Designing a minibinder for a DUF4054 domain-containing protein

One leucine on the target, a DUF4054 domain-containing protein from Aquitalea, touches two helices of the starting minibinder at once. Around it lies a mostly helical surface of hydrophobic residues, glycines and acidic side chains.

Target sequence: MNKPLNTNLALRRTVDHYALRAHLVLDTARHQAMTINQAGELDCYLETAWQGACRAFKSPPVKLGQAKATMITLLGQCYTESDTMIVTEDQWHALREGVNCADGVWLRLPAGMLLATM

Starting binder: NFIRMSLMKLKNDEKFRGYKEDFIEFLEEVLSSGKEKSKKELKKIAEKILKKKEEKNGIDEKIFKFLLNMLIYMGVEVQKNPEILEELRKL

Co-folded model of the target and the binder:
């Protein structure tokens, strides 16, 4: 008896969850200041995809690397008691491009490999 | 989940993983007095440790600022959940 579909569905639902959370953070950040915990969630999604891409591909997507650099700038701004940061329009577009690349990485690599990297 | 992100950076990210021992030193100093430290006090300790590292090895300005935030927020959280130090020691 072969049950790989049920295992794949559970892993896919977990991947979809992280993707949905990253996209929610991205959508919110266009209209509101991003909280430090939201930034952490987005960065984890990008970082996991980056690490997976580096292991599986010799040339990780450039736009994924650019989004990681954008996150370094944003997360360097957060000293305030509000624990929030303002995302500029240019930064937002760089983050969106990176999240789209990250989606592609998460879809192409084994979900178990990526989740273990987290 | 800023703490989770910070641990991932120290474990995996080539720009950050060289700072793991500095983070351990910082958290040990934060816990050593037994007295709760404010963000302002945490910032001073973090700046001291990072400036010592910067003088020895150099640190890019954007990376310095990000490291400072990671230390401050991890310092706040370790005072509530000391298990973070053990997690950091394990990677």
């Amino acid at each position: 008896m072969n049950k790989p579909l049920n295992t794949n569905l559970a892993l896919r639902r977990t991947v979809d969850h992280y993707a949905l959370r990253a996209h929610l953070v991205l959508d919110t950040a266009r209209h509101q200041a991003m909280t430090i915990n939201q930034a952490g969630e987005l960065d984890c999604y990008l970082e996991t995809a980056w690490q997976g891409a580096c292991r599986a591909f010799k040339s990780p997507p450039v736009k994924l690397g650019q989004a990681k650099a954008t996150m370094i700038t944003l997360l360097g701004q957060c000293y305030t008691e509000s624990d929030t940061m303002i995302v500029t329009e240019d930064q937002w577009h760089a983050l969106r491009e990176g999240v789209n690349c990250a989606d592609g990485v998460w879809l192409r690599l084994p979900a178990g490999m990526l989740l273990a990297t987290m | 989940n800023f703490i989770r992100m910070s641990l991932m950076k120290l474990k995996n990210d080539e720009k950050f993983r060289g700072y793991k021992e500095d983070f351990i030193e910082f958290l040990e100093e934060v816990l050593s007095s037994g007295k709760e430290k404010s963000k302002k006090e945490l910032k001073k300790i973090a700046e001291k440790i990072l400036k010592k590292k910067e003088e020895k090895n150099g640190i890019d300005e954007k990376i310095f600022k990000f490291l400072l935030n990671m230390l401050i927020y991890m310092g706040v959280e370790v005072q509530k959940n000391p298990e973070i130090l053990e997690e950091l020691r394990k990677l």

Nothing here was measured: all structures and binding effects are computed predictions.

The leucine is the target's L75, flanked by its I36 and I72. The binder's first helix runs past the target's G40, D43, C44 and E47, while its fourth follows the target from I72 to Y79. Each design adds two binder mutations to the best design so far and is compared with it. Mutations carry forward only when they are predicted to help.

1. What happens with M8L in the first helix and K15E in the following loop? The pair is predicted to impair binding. The binder's M8 lies against the target's C44, E47, T48 and M118, whereas the shorter leucine reaches only C44 and E47. K15E also removes a faint touch on the target's I72, so either change could be responsible.

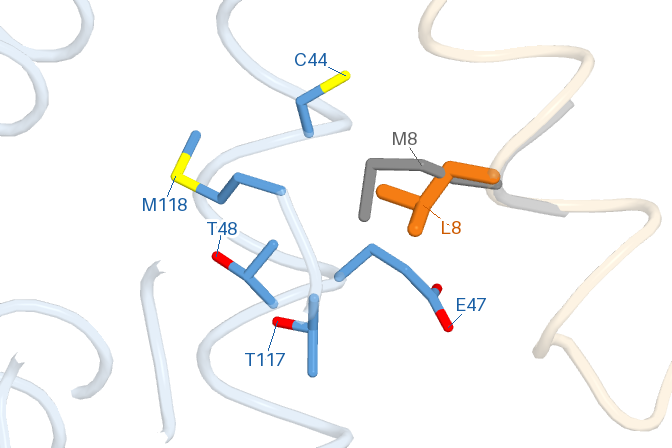
M8L beside the target's C44, E47, T48 and M118, with the old side chain gray, the new one orange and target residues blue. Only one of the repeated predictions is pictured each time, with dashes for its possible hydrogen bonds; the description keeps to bonds found in a majority of the models.

2. How do two aromatics in the first helix, R4W and M8Y, fare? They are expected to reduce affinity. Tryptophan rests on the target's C44 and M118, which arginine only grazes, and tyrosine gives up C44 but hydrogen-bonds to the target's T117. Meanwhile the binder's M5 leaves the target's L75, suggesting that the rings shift the helix.

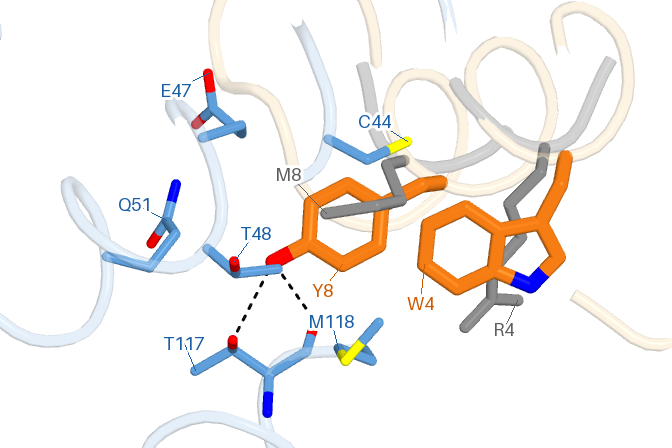
M8Y and R4W with the target's C44, E47, T48, T117 and M118.

3. What about R4M, with F66Y in the fourth helix? This design is predicted to impair binding severely. Methionine settles on the target's C44, and tyrosine keeps phenylalanine's contacts with the target's I72 and L75 while hydrogen-bonding to D43. However, the binder's N1 loses its backbone bond to the target's N37, and its M5 loses L75. Accommodating a hydroxyl at this greasy patch may cost more than the new bond repays.

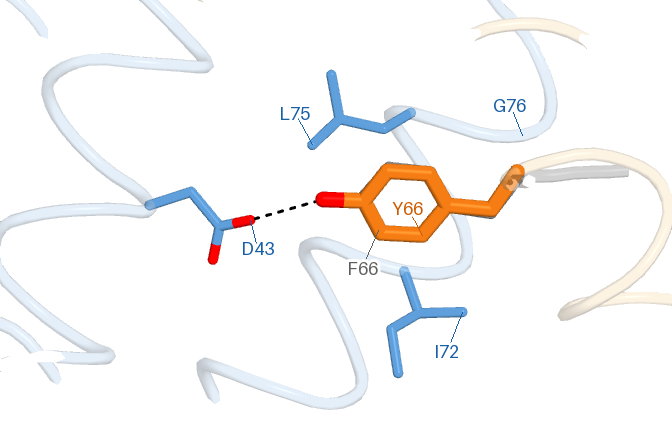
F66Y among the target's D43, I72 and L75.

4. Do F2W in the first helix and K62R in the fourth change anything? Together they are expected to reduce affinity. Like phenylalanine, tryptophan covers the target's I36 and L75, and arginine preserves lysine's hydrogen bond to the target's T73. The binder's N69 slips off the target's Y79, but otherwise the contacts explain little.

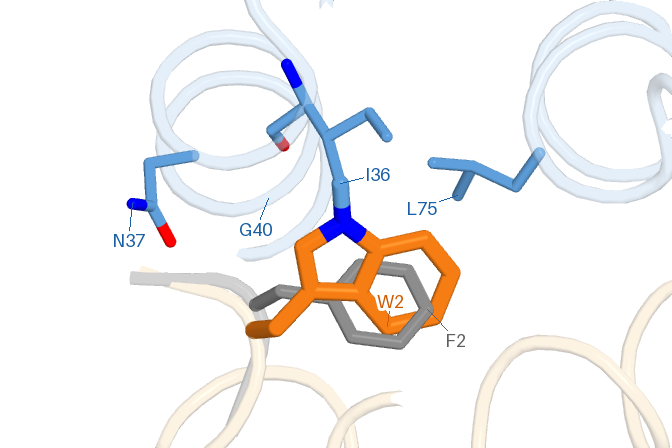
F2W next to the target's I36, N37 and L75.

5. What follows from N1E at the amino terminus and I63F in the fourth helix? The two are predicted to impair binding. Glutamate leans on the target's N37 without the backbone hydrogen bond that asparagine makes. Phenylalanine, although larger than isoleucine, only brushes the target's I72.

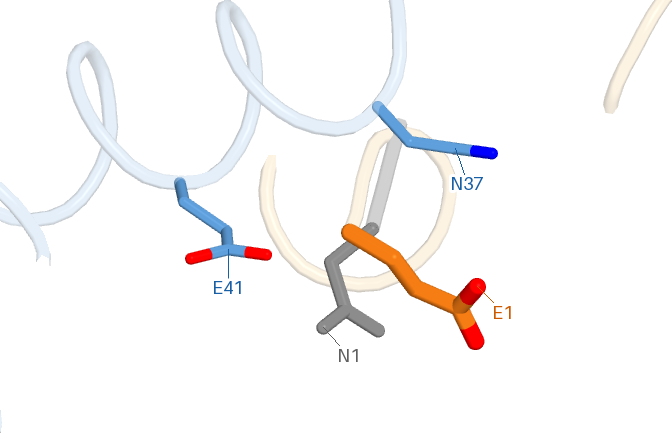
N1E with the target's N37 and E41.

6. How does the binder respond to M8T and, in the fourth helix, N69V? They are expected to reduce affinity sharply. Threonine scarcely reaches the surface that methionine covers. Valine meets the target's C78 and Y79, but its hydrocarbon side chain cannot replace asparagine's hydrogen bond to the backbone of the target's L75. Both new residues are beta-branched, a shape that tends to suit helices poorly.

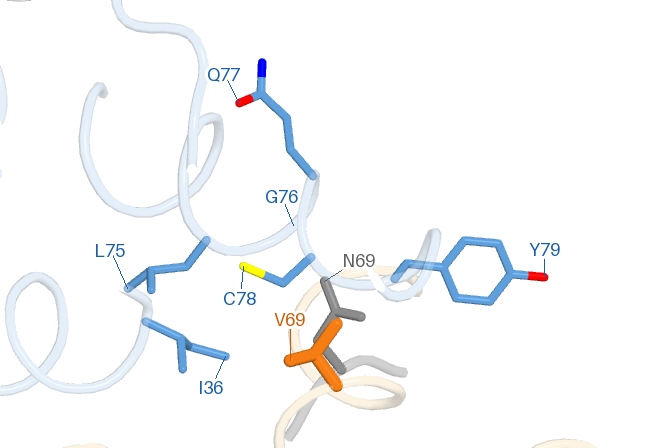
N69V near the target's L75, C78 and Y79.

7. What do M5I in the first helix and K39R in the third do? The combination is predicted to impair binding greatly. Flexible methionine spans the target's G40, D43, C44 and L75, while isoleucine gives up G40 and L75 and picks up E47. Arginine keeps lysine's charge but not its salt bridge to the target's D83, and the binder's N12 lets go of the target's Q51.

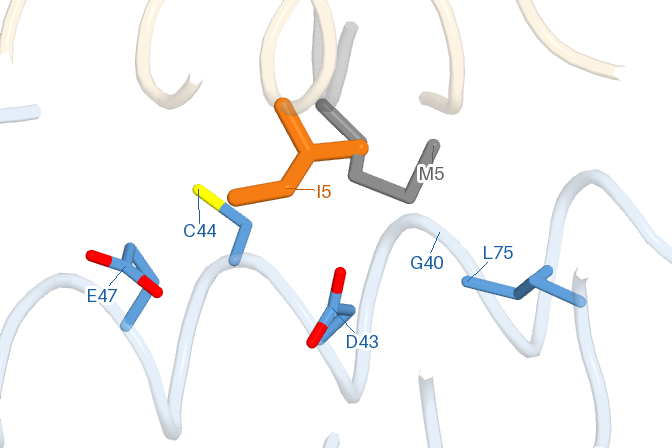
M5I with the target's G40, D43, C44, E47 and L75.

8. What is the effect of E55K in the third helix and K65N in the fourth? Predicted affinity stays about the same, so the starting design remains the reference. Neither residue at position 55 has a lasting target contact. Asparagine lies on the target's G76 as lysine does, suggesting that this contact needs no charge.

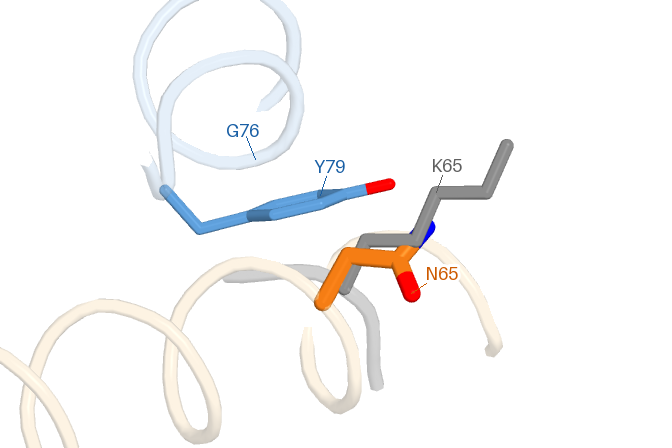
K65N beside the target's G76 and Y79.

9. What if F2V accompanies M8L in the first helix? This pair is expected to enhance affinity, and both mutations carry forward. Valine keeps the target's I36 and the backbone bond to N37 but releases L75, which the binder's M70 now touches. Leucine again reaches only the target's C44 and E47. The binder also loses the hydrogen bonds from its N12 and Y73 and the packing of its I63, so the contacts alone do not explain the gain. Since M8L fares worse in design 1, its partner evidently matters; perhaps the small valine lets the helices settle differently.

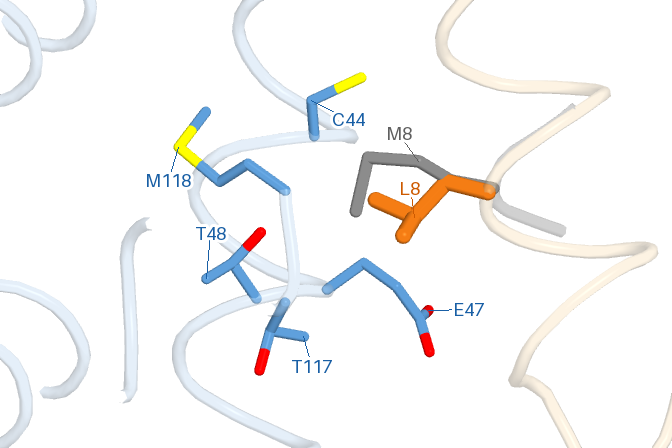
M8L with the target's C44, E47, T48 and M118.

10. With V2 and L8 in place, how do the loop mutation D13H and K39H fare? They are predicted to impair binding substantially. Histidine 13 removes an acid from beside the target's E47, but trades the salt bridge to the target's K68 for a hydrogen bond, probably a weaker link. Position 39 has no stable target contact before or after, so its role is unexplained.

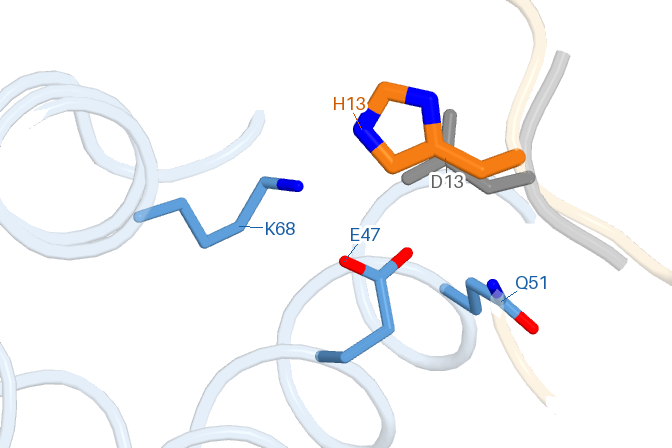
D13H near the target's E47, Q51 and K68.

11. What comes of K9E in the first helix together with F66K? They are expected to reduce affinity drastically, and the complex can no longer be modelled reliably. The binder's K9 forms salt bridges with the target's D43 and E47, which would likely repel a glutamate. F66K would put a charge on the target's hydrophobic I72 and L75. Either could be enough.

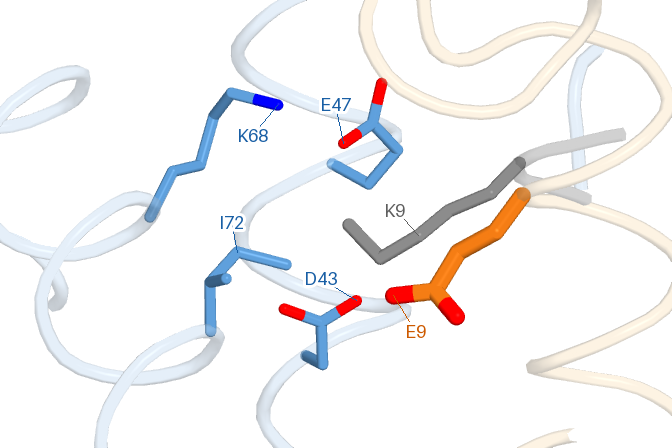
K9E, laid onto the earlier design's pose, with the target's D43, E47, K68 and I72.

12. And K9H with K39E? A large loss of affinity is predicted. Histidine hydrogen-bonds to the target's D43 and touches E47, but being mostly uncharged, it does not reproduce lysine's salt bridges. Glutamate 39 sits near the target's E81, where like charges may add to the cost.

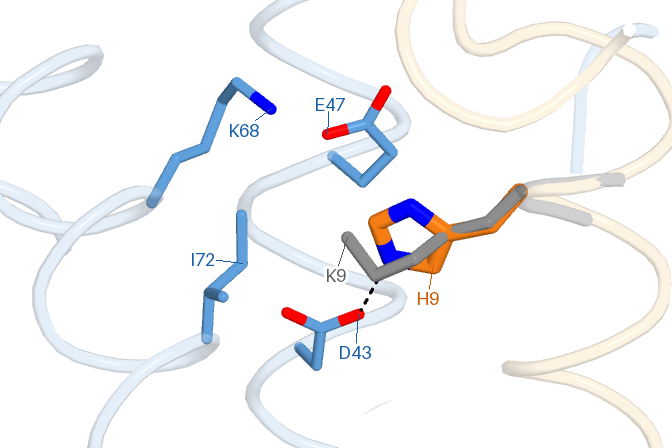
K9H facing the target's D43, E47, K68 and I72.

13. How do two tyrosines, K9Y and N69Y, perform? They are predicted to impair binding. Tyrosine 9 hydrogen-bonds to the target's D43 in place of the salt bridges. Tyrosine 69 lies on the target's L75 and Y79 but lacks asparagine's bonds to the backbone of L75 and G76. The binder's L8 gains contacts and its V2 leaves the target's I36, and the new packing apparently fails to offset the losses.

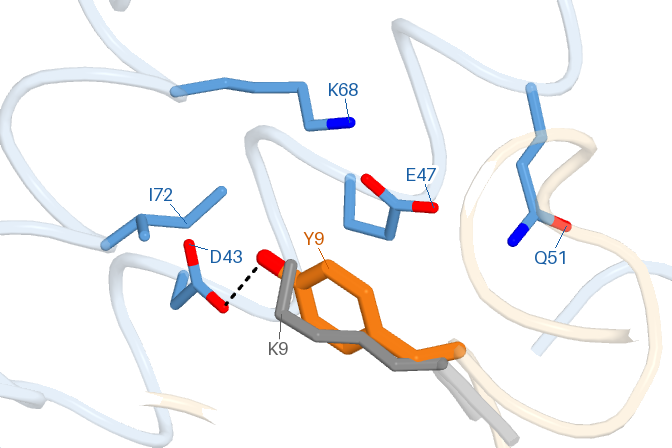
K9Y with the target's D43, E47, K68 and I72.

14. What do M5W and N69T bring? The pair is expected to reduce affinity markedly. Tryptophan holds the target's G40 and L75 but not D43, while threonine bonds to the backbone of the target's L75 and Y79 rather than L75 and G76. Some contacts appear elsewhere, but the binder's N1 and M70 lose theirs. Hydrogen bonding at position 69 seems not to be enough, though the bulky tryptophan could be the cause.

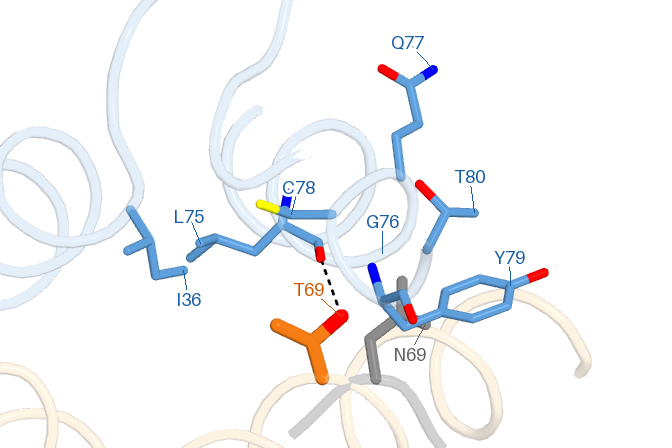
N69T beside the target's L75, G76, C78 and Y79.

15. What happens when D13H is paired with K65R? This design is predicted to impair binding. Histidine now only skims the target's E47, K68 and I72, and the salt bridge to K68 is gone. Arginine rests on the target's G76 just as lysine does, making position 13 the likelier source of the loss.

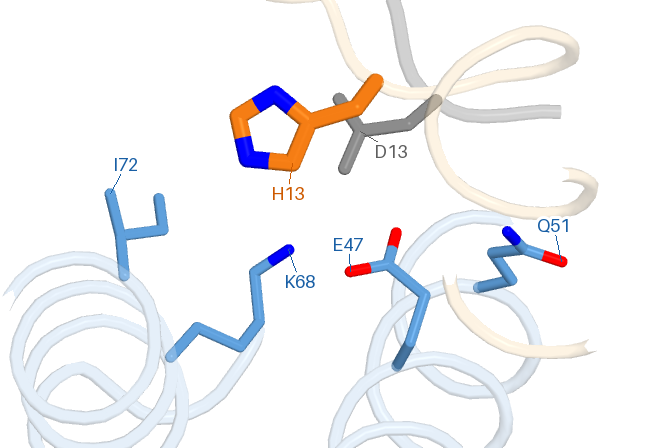
D13H with the target's E47, K68 and I72.

16. How about V2L with K39Y? They are expected to reduce affinity severely, and no dependable binding arrangement emerges. Leucine is larger than the valine that sits on the target's I36, yet the still larger phenylalanine fits there at the start, so simple crowding is a weak explanation. Lysine 39 has no persistent target contact to lose, leaving the cause unclear.

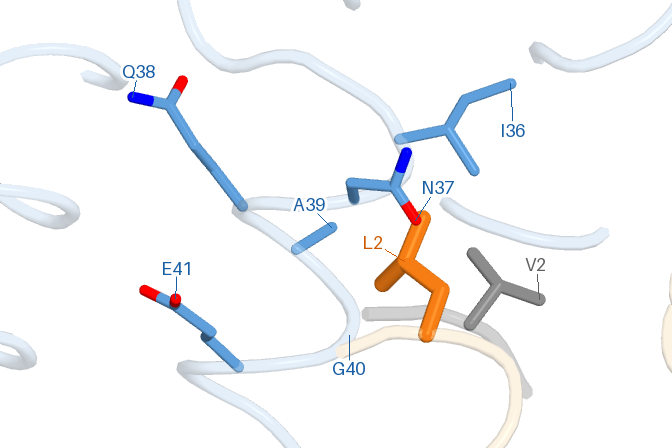
V2L, laid onto the earlier design's pose, near the target's I36, N37 and G40.

17. What results from M5A and, in the binder's fourth helix, I72L? Binding is predicted to be essentially unchanged, and neither mutation is kept. Alanine retains only the target's D43, giving up G40 and L75, while position 72 stays clear of the target. The binder's L8 and K9 gain contacts as its N1 loses one. Methionine's reach thus seems dispensable, and designs 7 and 14 may instead reflect branching, bulk or their second mutations.

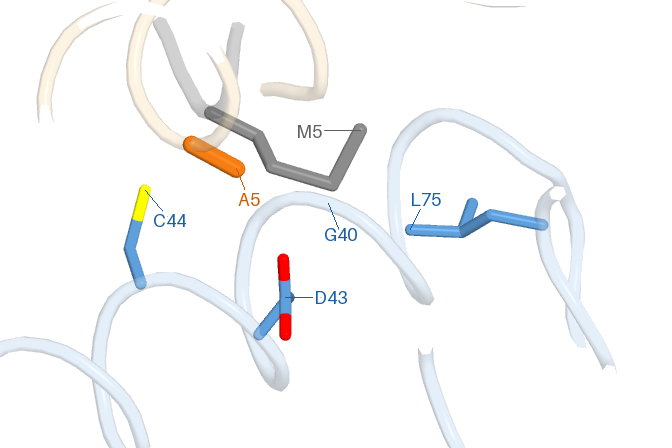
M5A with the target's G40, D43, C44 and L75.

18. What about N1L with D13K? These are predicted to impair binding heavily, leaving no trustworthy model of the complex. Lysine would face the target's K68 with a like charge where aspartate forms a salt bridge, a plausible cause despite the acidic E47 nearby. The contribution of leucine at the terminus cannot be separated out.

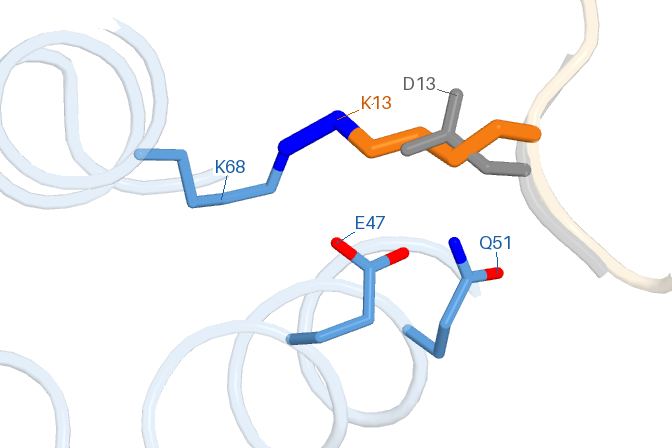
D13K near the target's E47, Q51 and K68.

19. How do N1S and, in the second helix, R17K fare? They are expected to enhance affinity, and both are kept. Serine gives up the backbone bond to the target's N37 and lightly touches G40, E41 and C44, while position 17 stays off the target. The binder's L8 gains the target's T117, and its K39 regains the salt bridge to the target's D83 and bonds to the backbone of T80. The benefit may therefore be indirect, through a small change in how the binder sits.

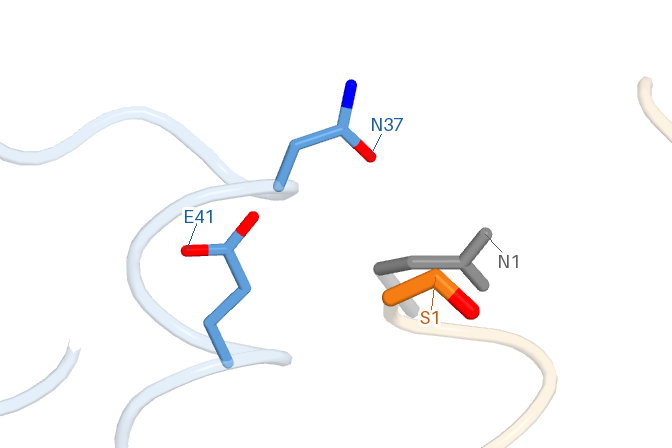
N1S beside the target's N37 and E41.

Design 19 is the best overall, carrying N1S, F2V, M8L and R17K. It is predicted to bind better than the starting design, and its interface is modelled with confidence.

Final binder: SVIRMSLLKLKNDEKFKGYKEDFIEFLEEVLSSGKEKSKKELKKIAEKILKKKEEKNGIDEKIFKFLLNMLIYMGVEVQKNPEILEELRKL

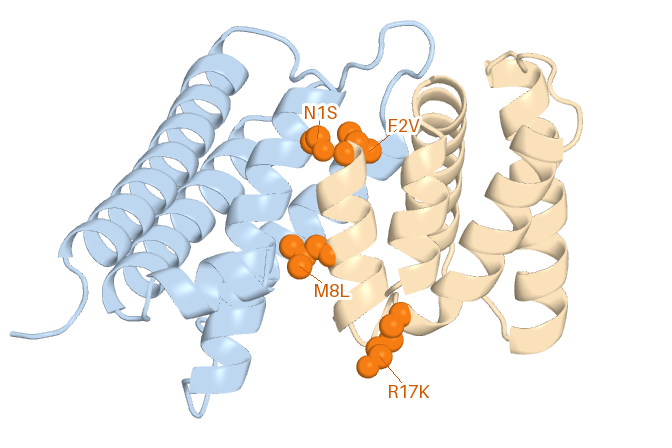
The final complex, with the target pale blue, the binder pale orange and the side chains that differ from the start as orange spheres.

What does this target want from a binder? Because mutations come in pairs, preferences at single positions are inferences. The predictions favor a hydrophobic center, with the binder's F66 on the target's I72 and L75, supported by the binder's F16 and M70. Around it they favor matched charges: lysine at position 9 for the target's D43 and E47, aspartate at 13 for its K68, and lysine at 39 near its D83. Every design that replaces one of these three fares worse, even when position 39 has no contact to lose. Asparagine at 69 suits the backbone of the target's L75 and G76. The binder's N12 and Y73 hydrogen-bond to the target's Q51 and D83, though neither position is varied.

Along the first helix, the predictions favor modest side chains: serine at 1, valine at 2 against the target's I36, methionine or alanine at 5, and leucine at 8 near the target's E47 and M118, provided valine accompanies it. They argue against new aromatics in that helix, beta-branched residues at 5, 8 or 69, polar groups at 66, and charge reversals at 9, 13 or 39.